# Designing a minibinder for a Pantoea response regulator receiver protein

This site on a Pantoea response regulator receiver protein mixes exposed hydrophobic side chains with hydroxyl and acidic groups. Burying the nonpolar surface is generally favorable, but polar groups that lose their water need new partners, and a binder has to balance the two.

Target sequence: MSAKIWLVDDDTPLRESIAFLLKTLGYEVVDFAELGGFEACTPEPEAEPFSGCLLLDVPLADFNGPGWLEENKQRHPLLPVIIMDDHDIPEAYRQDAFAAFTKPLDVEQLLESIKQAMAESARRVEGWRSG

Starting design, a 78-residue minibinder: NEEIEEEKIRKARRVVIKILIFQTIDPELALKLIKEFIEYAEKEGFKDSEKLRNIYKFFKRLEKILEERIEEKKKEKQ

Modelled complex:
């Protein structure tokens, strides 16, 4: 499985602009308008877990914050999460997410954080394969 | 020729970064930037390039989406 950027954002022009930017920088991007679309994705049986980076643009239907992040860690242990939000982000999210950003986005910092998250995912993949 | 196409892609990327900043706080400015880029892309033959054609389609789609959003906001204020 190749590493991907997974993007969930219910604001269509924003989602498509983020996906476009990342694709022009060479990333493989899979985007969803709803959290349920991402949640329906599962690795093939016996396949390597999903790797890369998950970008979540909150608020989203069915996203309850720390509870969802904890469950997602169990489902996708190789997949760091970056959160984007309209409001100041609670400290609890920062403990469970790889990084968090308030809108309007500082695009340079977001791109750097994505690079770091992809590198972290790669380290987790190496650990998983060795274990 | 490859360098010319890469510079056109970099120009598109710079415009998208501005659109990411402005589309929620000043959507009319974002739309203006989109329309200016579309005009540039038409002059520069993006529709006829396999590599650049999808960039043109993306901006045309984004233009349509933002026009509809701005029109919906005008109806809400009436």
């Amino acid at each position: 499985m190749s590493a991907k950027i997974w993007l969930v954002d219910d604001d269509t022009p924003l989602r498509e602009s983020i996906a476009f930017l990342l694709k022009t920088l060479g990333y493989e991007v899979v985007d969803f308008a709803e959290l349920g679309g991402f949640e329906a994705c599962t690795p093939e049986p016996e396949a390597e877990p999903f790797s890369g980076c998950l970008l979540l643009d909150v608020p989203l239907a069915d996203f309850n914050g720390p509870g969802w992040l904890e469950e997602n860690k169990q489902r996708h242990p190789l997949l760091p999460v970056i959160i984007m939000d309209d409001h100041d982000i609670p400290e609890a999210y920062r403990q469970d997410a790889f990084a968090a950003f308030t809108k309007p986005l500082d695009v340079e910092q977001l791109l750097e954080s994505i690079k770091q998250a992809m590198a972290e995912s790669a380290r987790r993949v190496e650990g998983w394969r060795s274990g | 020729n490859e360098e010319i196409e890469e510079e056109k892609i970099r120009k598109a990327r710079r415009v998208v970064i501005k659109i990411l900043i402005f589309q929620t706080i000043d959507p009319e400015l974002a739309l203006k930037l989109i329309k200016e880029f579309i005009e540039y892309a038409e002059k520069e033959g993006f529709k006829d390039s396999e590599k650049l054609r999808n960039i043109y389609k993306f901006f045309k789609r984004l233009e349509k989406i933002l026009e509809e959003r701005i029109e919906e906001k005008k109806k809400e204020k009436q």

All structures and binding outcomes here are computed predictions, untested by experiment.

The binder starts with its first and third helices against the target. Helix 1 runs along target P13 to L25 and reaches V107, while helix 3 meets target D11, P13, E16, S17 and F20. Each trial mutates the best design so far and is judged against it.

## The helix 1 face

Trial 1, R13Y+Q23Y, is predicted to be a far worse binder. Binder Y13 still rests on target L21, T24 and L25, but lacks the arginine's hydrogen bonds to T24. Binder Y23 trades hydrogen bonds with target S17 and the L14 backbone for one with D11. Rigid rings may be poor substitutes for these flexible polar side chains, though either mutation could be responsible.

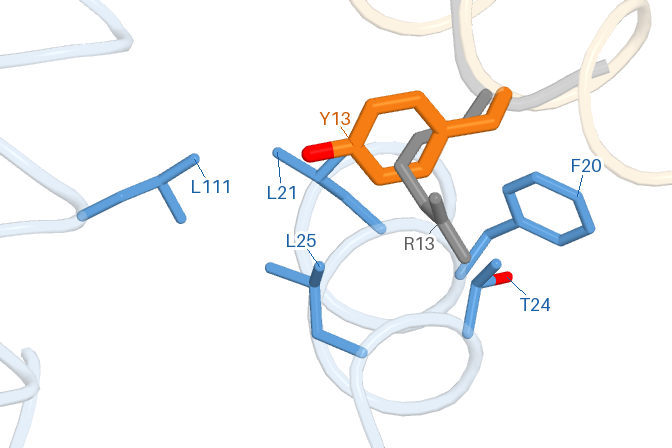
R13Y, with the old side chain in gray, the new one in orange and target residues including L21, T24 and L25 in blue. Each close-up shows one of several predicted models, with close polar atoms joined by dashes; the text goes by what most predictions agree on, which may be fewer bonds.

In trial 2, I17L yields a much looser predicted binder. Binder I17 lies against target L21 and V107, whereas the leucine variant cannot be placed reliably on the target. The two side chains are isomers, so branching may matter here, but there are no new contacts to explain the loss.

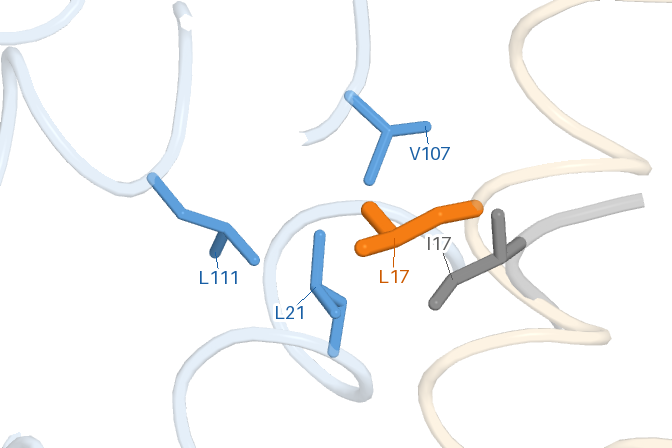
I17L beside target L21, V107 and L111.

In trial 3's I9R+I19V variant, the modelled interaction is weakened. Binder I9 sits against target T24, while R9 finds no lasting partner. Binder position 19 only grazes target S17 with either side chain. The lost packing at position 9 is the likelier cause, despite a new contact between binder L20 and target L21.

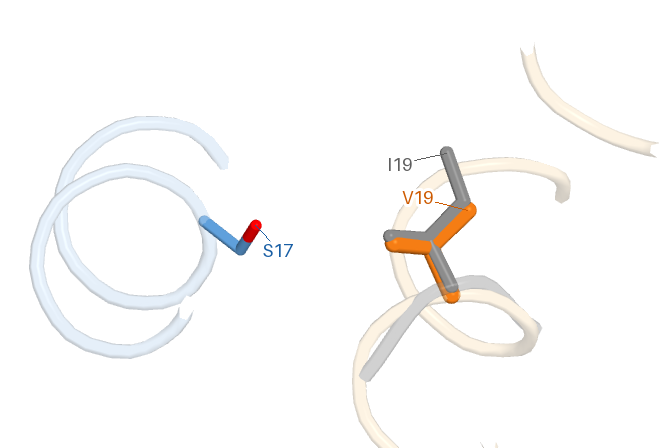
I19V beside target S17.

In trial 4, the predicted effect of I9L+I21Y on binding is favorable. Binder L9 keeps the contact with target T24. Where binder I21 only brushes target L105, Y21 settles against P104. Aromatic rings often pack well on proline, which could explain the gain, although neither mutation is tested alone. Both are carried forward.

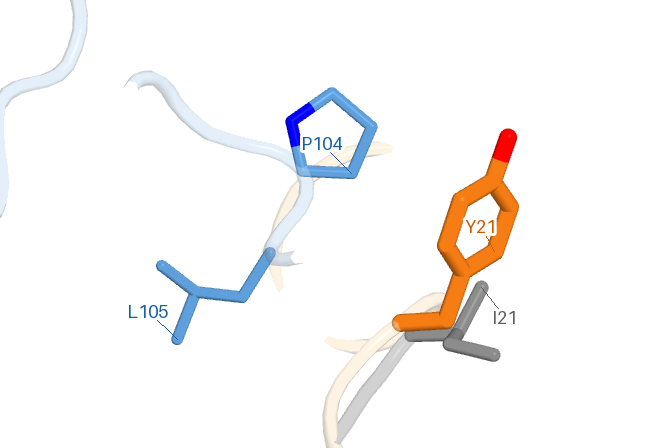
I21Y with target P104 and L105.

## Around target D11, P13 and L14

Benchmarked against the best design so far, trial 5's Q23R+L62F ranks far lower for predicted binding. Binder R23 forms a salt bridge with target D11 but gives up the glutamine's packing on P13 and its hydrogen bonds to S17 and the L14 backbone. Binder position 62 stays on target P13, while binder L20, R61 and L66 each lose some packing. The larger side chains may be crowding the interface.

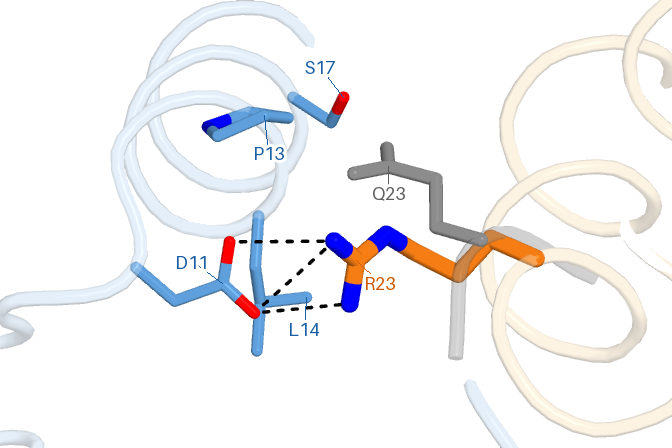
Q23R among target D11, P13, L14 and S17.

In trial 6, L20Y+R69L is predicted to reduce affinity sharply. Binder L20 touches target S17, I18 and V107; tyrosine leaves S17 and adds L14 and L105. Binder L69 stays on target P13 but cannot make the arginine's salt bridge with D11. The missing charge, an oversized ring at position 20, or both could account for the drop.

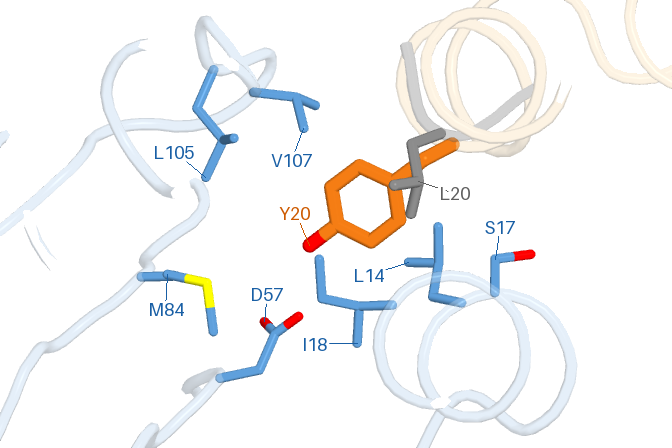
L20Y amid target residues including L14, S17, I18, L105 and V107.

Trial 7, Y21L+R69K, is expected to be a much worse binder. Leucine at binder position 21 hardly reaches target P104, on which the tyrosine rests. Binder K69 retains the salt bridge to target D11 but loses contact with P13. Both positions thus give up packing against a proline, and this trial cannot separate their effects.

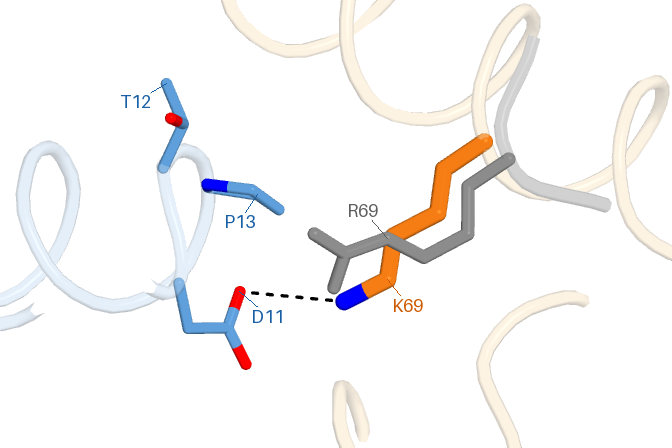
R69K near target D11, T12 and P13.

## Along the target helix, from T12 to L25

In trial 8, F59S+R61H yields a far looser binder in the prediction, with no dependable bound arrangement. Binder R61 forms a salt bridge with target E16, which a shorter, mostly neutral histidine is unlikely to maintain. Binder F59 has no consistent target contact, but may support the binder's own fold in a way serine cannot. Both explanations remain conjecture.

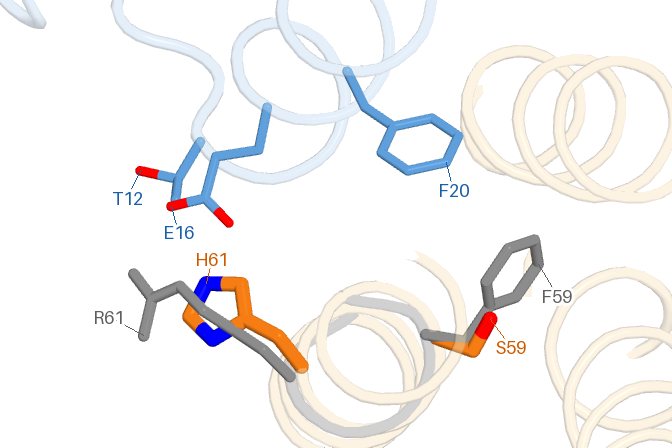
F59S+R61H overlaid on the earlier design's pose, with target T12, E16 and F20.

In trial 9's L9Y variant, the computed interaction is greatly weakened. Binder L9 lies against target T24, whereas the tyrosine variant has no trustworthy placement from which to read contacts. With isoleucine and leucine accepted and arginine part of an earlier loss, this position seems to suit a medium-sized aliphatic side chain.

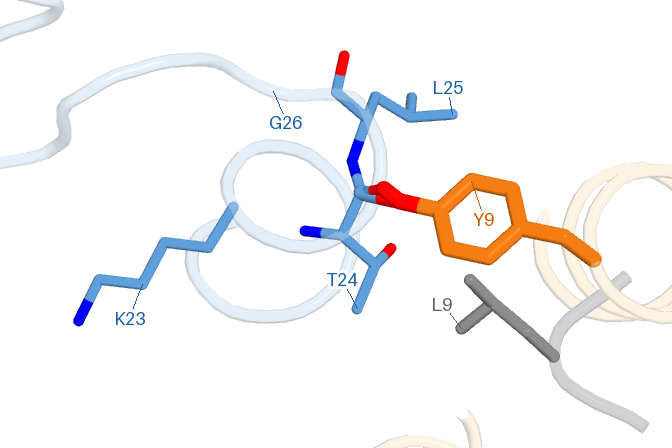
L9Y near target K23, T24, L25 and G26.

In trial 10, the effect of I65L on predicted binding is favorable. Binder I65 contacts target P13, and leucine keeps that contact while also reaching T12. Moving the branch farther from the backbone probably fits this end of the target helix better without adding bulk. I65L is carried forward.

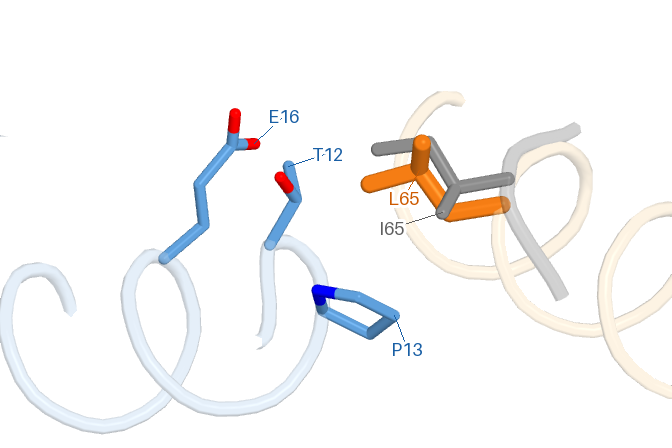
I65L with target T12, P13 and E16.

Set against the best design so far, trial 11's R13M+R69F ranks far lower for predicted binding. Binder M13 touches target F20 and T24, giving up the arginine's hydrogen bonds to T24 and its packing on L21 and L25. Binder F69 keeps target P13 but loses the D11 salt bridge. Binder L9, V16 and I17 also shed contacts, while Q23 and L65 gain some. Removing polar anchors at both ends may let the binder shift.

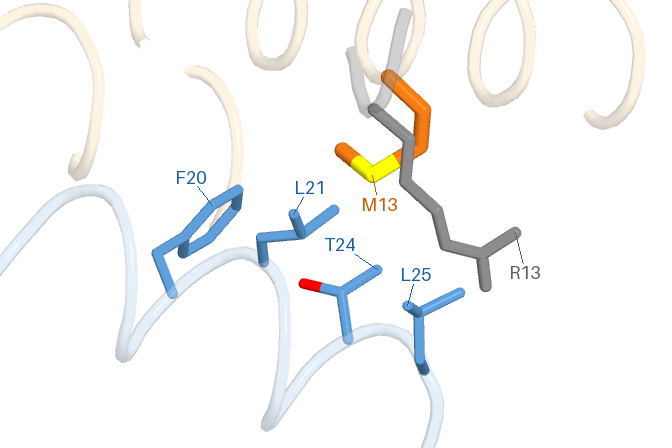
R13M beside target F20, L21, T24 and L25.

## The target's D11 loop and the neighboring hydrophobic patch

In trial 12, R69L is predicted to reduce affinity. Leucine loses the salt bridge to target D11 and only skims P13. Binder Q23 also rearranges, moving its hydrogen bond from the backbone of target L14 to that of P13. This isolated mutation supports a role for a long, positive side chain at position 69. The loss is smaller than in trial 6, suggesting that L20Y added harm there, although the backgrounds differ.

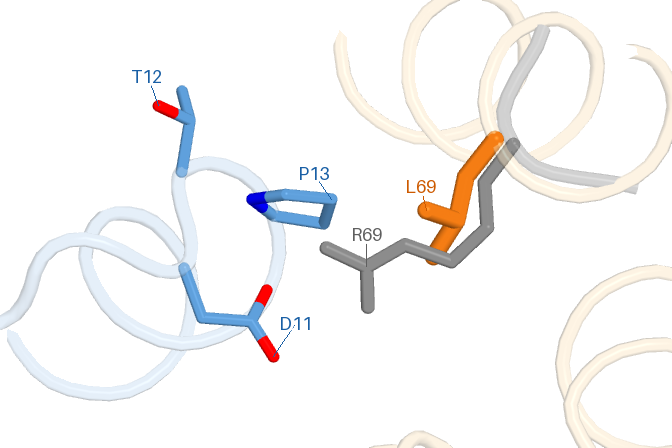
R69L near target D11, T12 and P13.

Trial 13, L20I+T24D, is predicted to be a better binder. Binder I20 keeps the leucine's contacts with target S17, I18 and V107 and adds L14 and L105. Binder T24 makes only glancing contact with target K103 and P104, while its replacement, D24, sits near target D11 and D86, where like charges should repel. Binder Q23 swaps a hydrogen bond from target S17 to D11. Fuller packing at position 20 plausibly outweighs an electrostatic cost, but neither mutation is isolated. Both are carried forward.

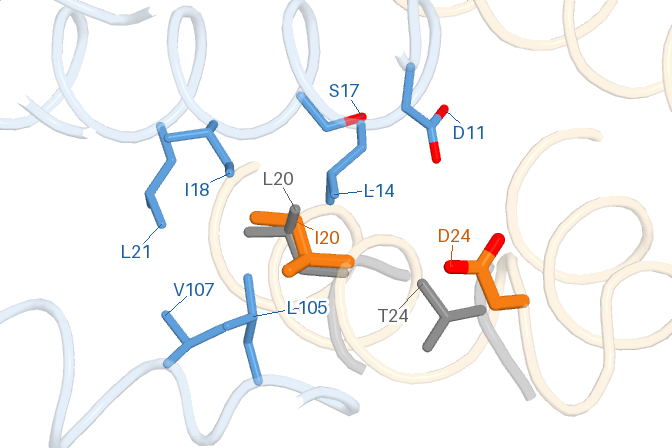
L20I+T24D with target residues including D11, L14, I18, L105 and V107.

In trial 14, Q23V+L66M yields predicted binding about equal to that of the best design so far. Binder V23 still touches target L14, but loses the glutamine's contact with P13 and its hydrogen bonds to D11 and the L14 backbone. Binder M66 rests on target P13 as leucine does. Those hydrogen bonds therefore seem dispensable here, unless methionine compensates, and the earlier losses with Y23 and R23 may reflect bulk or their partner mutations. The pair is not adopted.

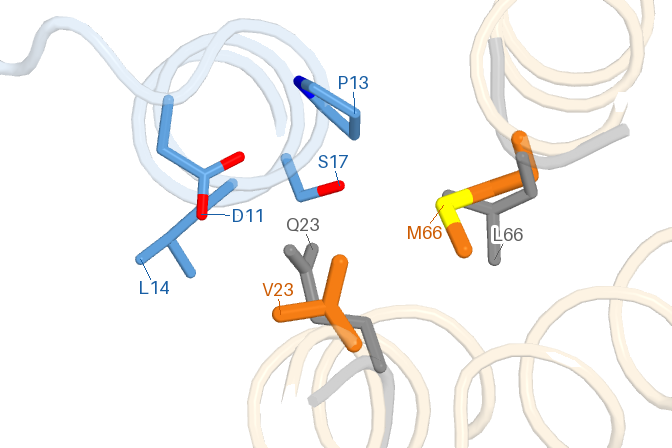
Q23V+L66M with target D11, P13, L14 and S17.

In trial 15's R69K variant, the modelled interaction is preserved. Lysine keeps both the salt bridge with target D11 and the packing on P13, so either positive side chain appears to serve. This points toward Y21L as the main problem in trial 7, although lysine misses target P13 in that earlier background. Binder R69 stays.

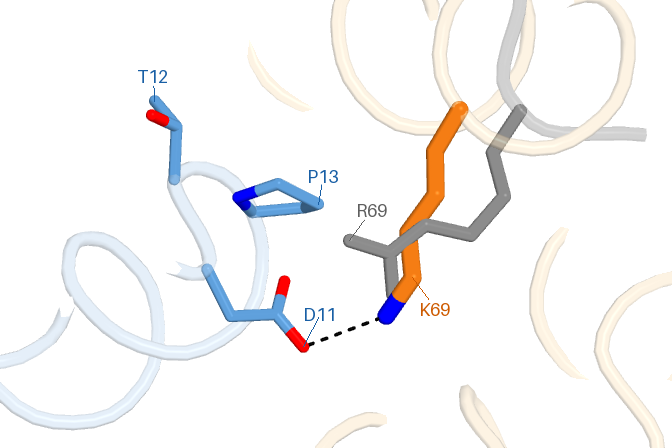
R69K beside target D11, T12 and P13.

In trial 16, the predicted effect of I19V on binding is neutral. Both side chains only graze target S17, so removing a carbon probably changes little. The result strengthens the inference that I9R caused the loss in trial 3. Binder I19 stays.

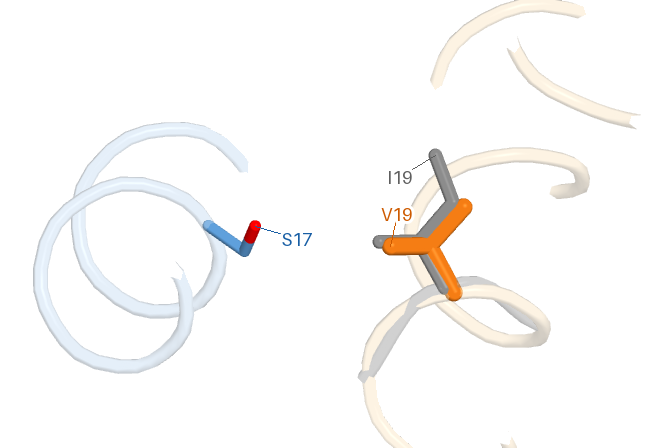
I19V next to target S17.

## The whole interface

The best design overall comes from trial 13 and carries I9L+L20I+I21Y+T24D+I65L. It is predicted to bind far better than the starting design, and its interface is modelled with confidence.

Final sequence: NEEIEEEKLRKARRVVIKIIYFQDIDPELALKLIKEFIEYAEKEGFKDSEKLRNIYKFFKRLEKLLEERIEEKKKEKQ

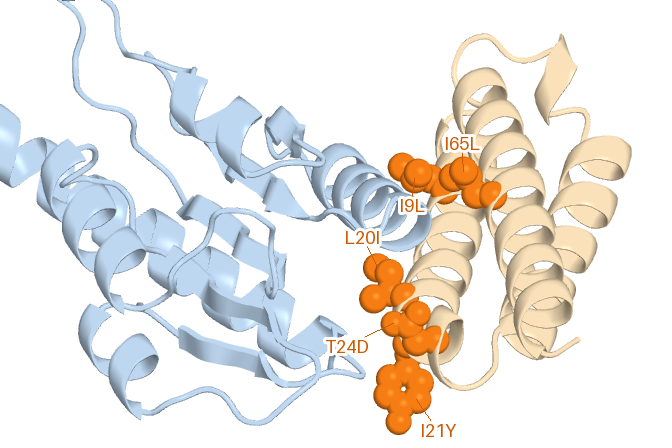
The final complex, with the target in pale blue, the binder in pale orange and side chains that differ from the start as orange spheres.

The predictions favor closely fitted aliphatic side chains on binder helix 1: leucine or isoleucine at position 9 against target T24, I17 against target L21 and V107, and probably I20 in the patch formed by target L14, I18, L105 and V107. Paired mutations also support binder Y21 on target P104 and binder R13 hydrogen bonding to the backbone of target T24. Binder position 23 appears to accept glutamine or valine.

On helix 3, they favor binder L65 over target T12 and P13, and arginine or lysine at position 69 opposite target D11. Binder R61 pairs with target E16, and binder V16, I55 and F58 cover target F20, though their individual contributions are untested.

The predictions argue most directly against tyrosine at binder position 9 and leucine at 17 or 69. With less certainty, they also disfavor arginine at 9, bulky replacements at 20 or 23, losing R13 or Y21, and replacing F59 and R61 together. Binder D24 faces acidic target residues and is never tested alone, so its presence does not show that this target wants a negative charge there.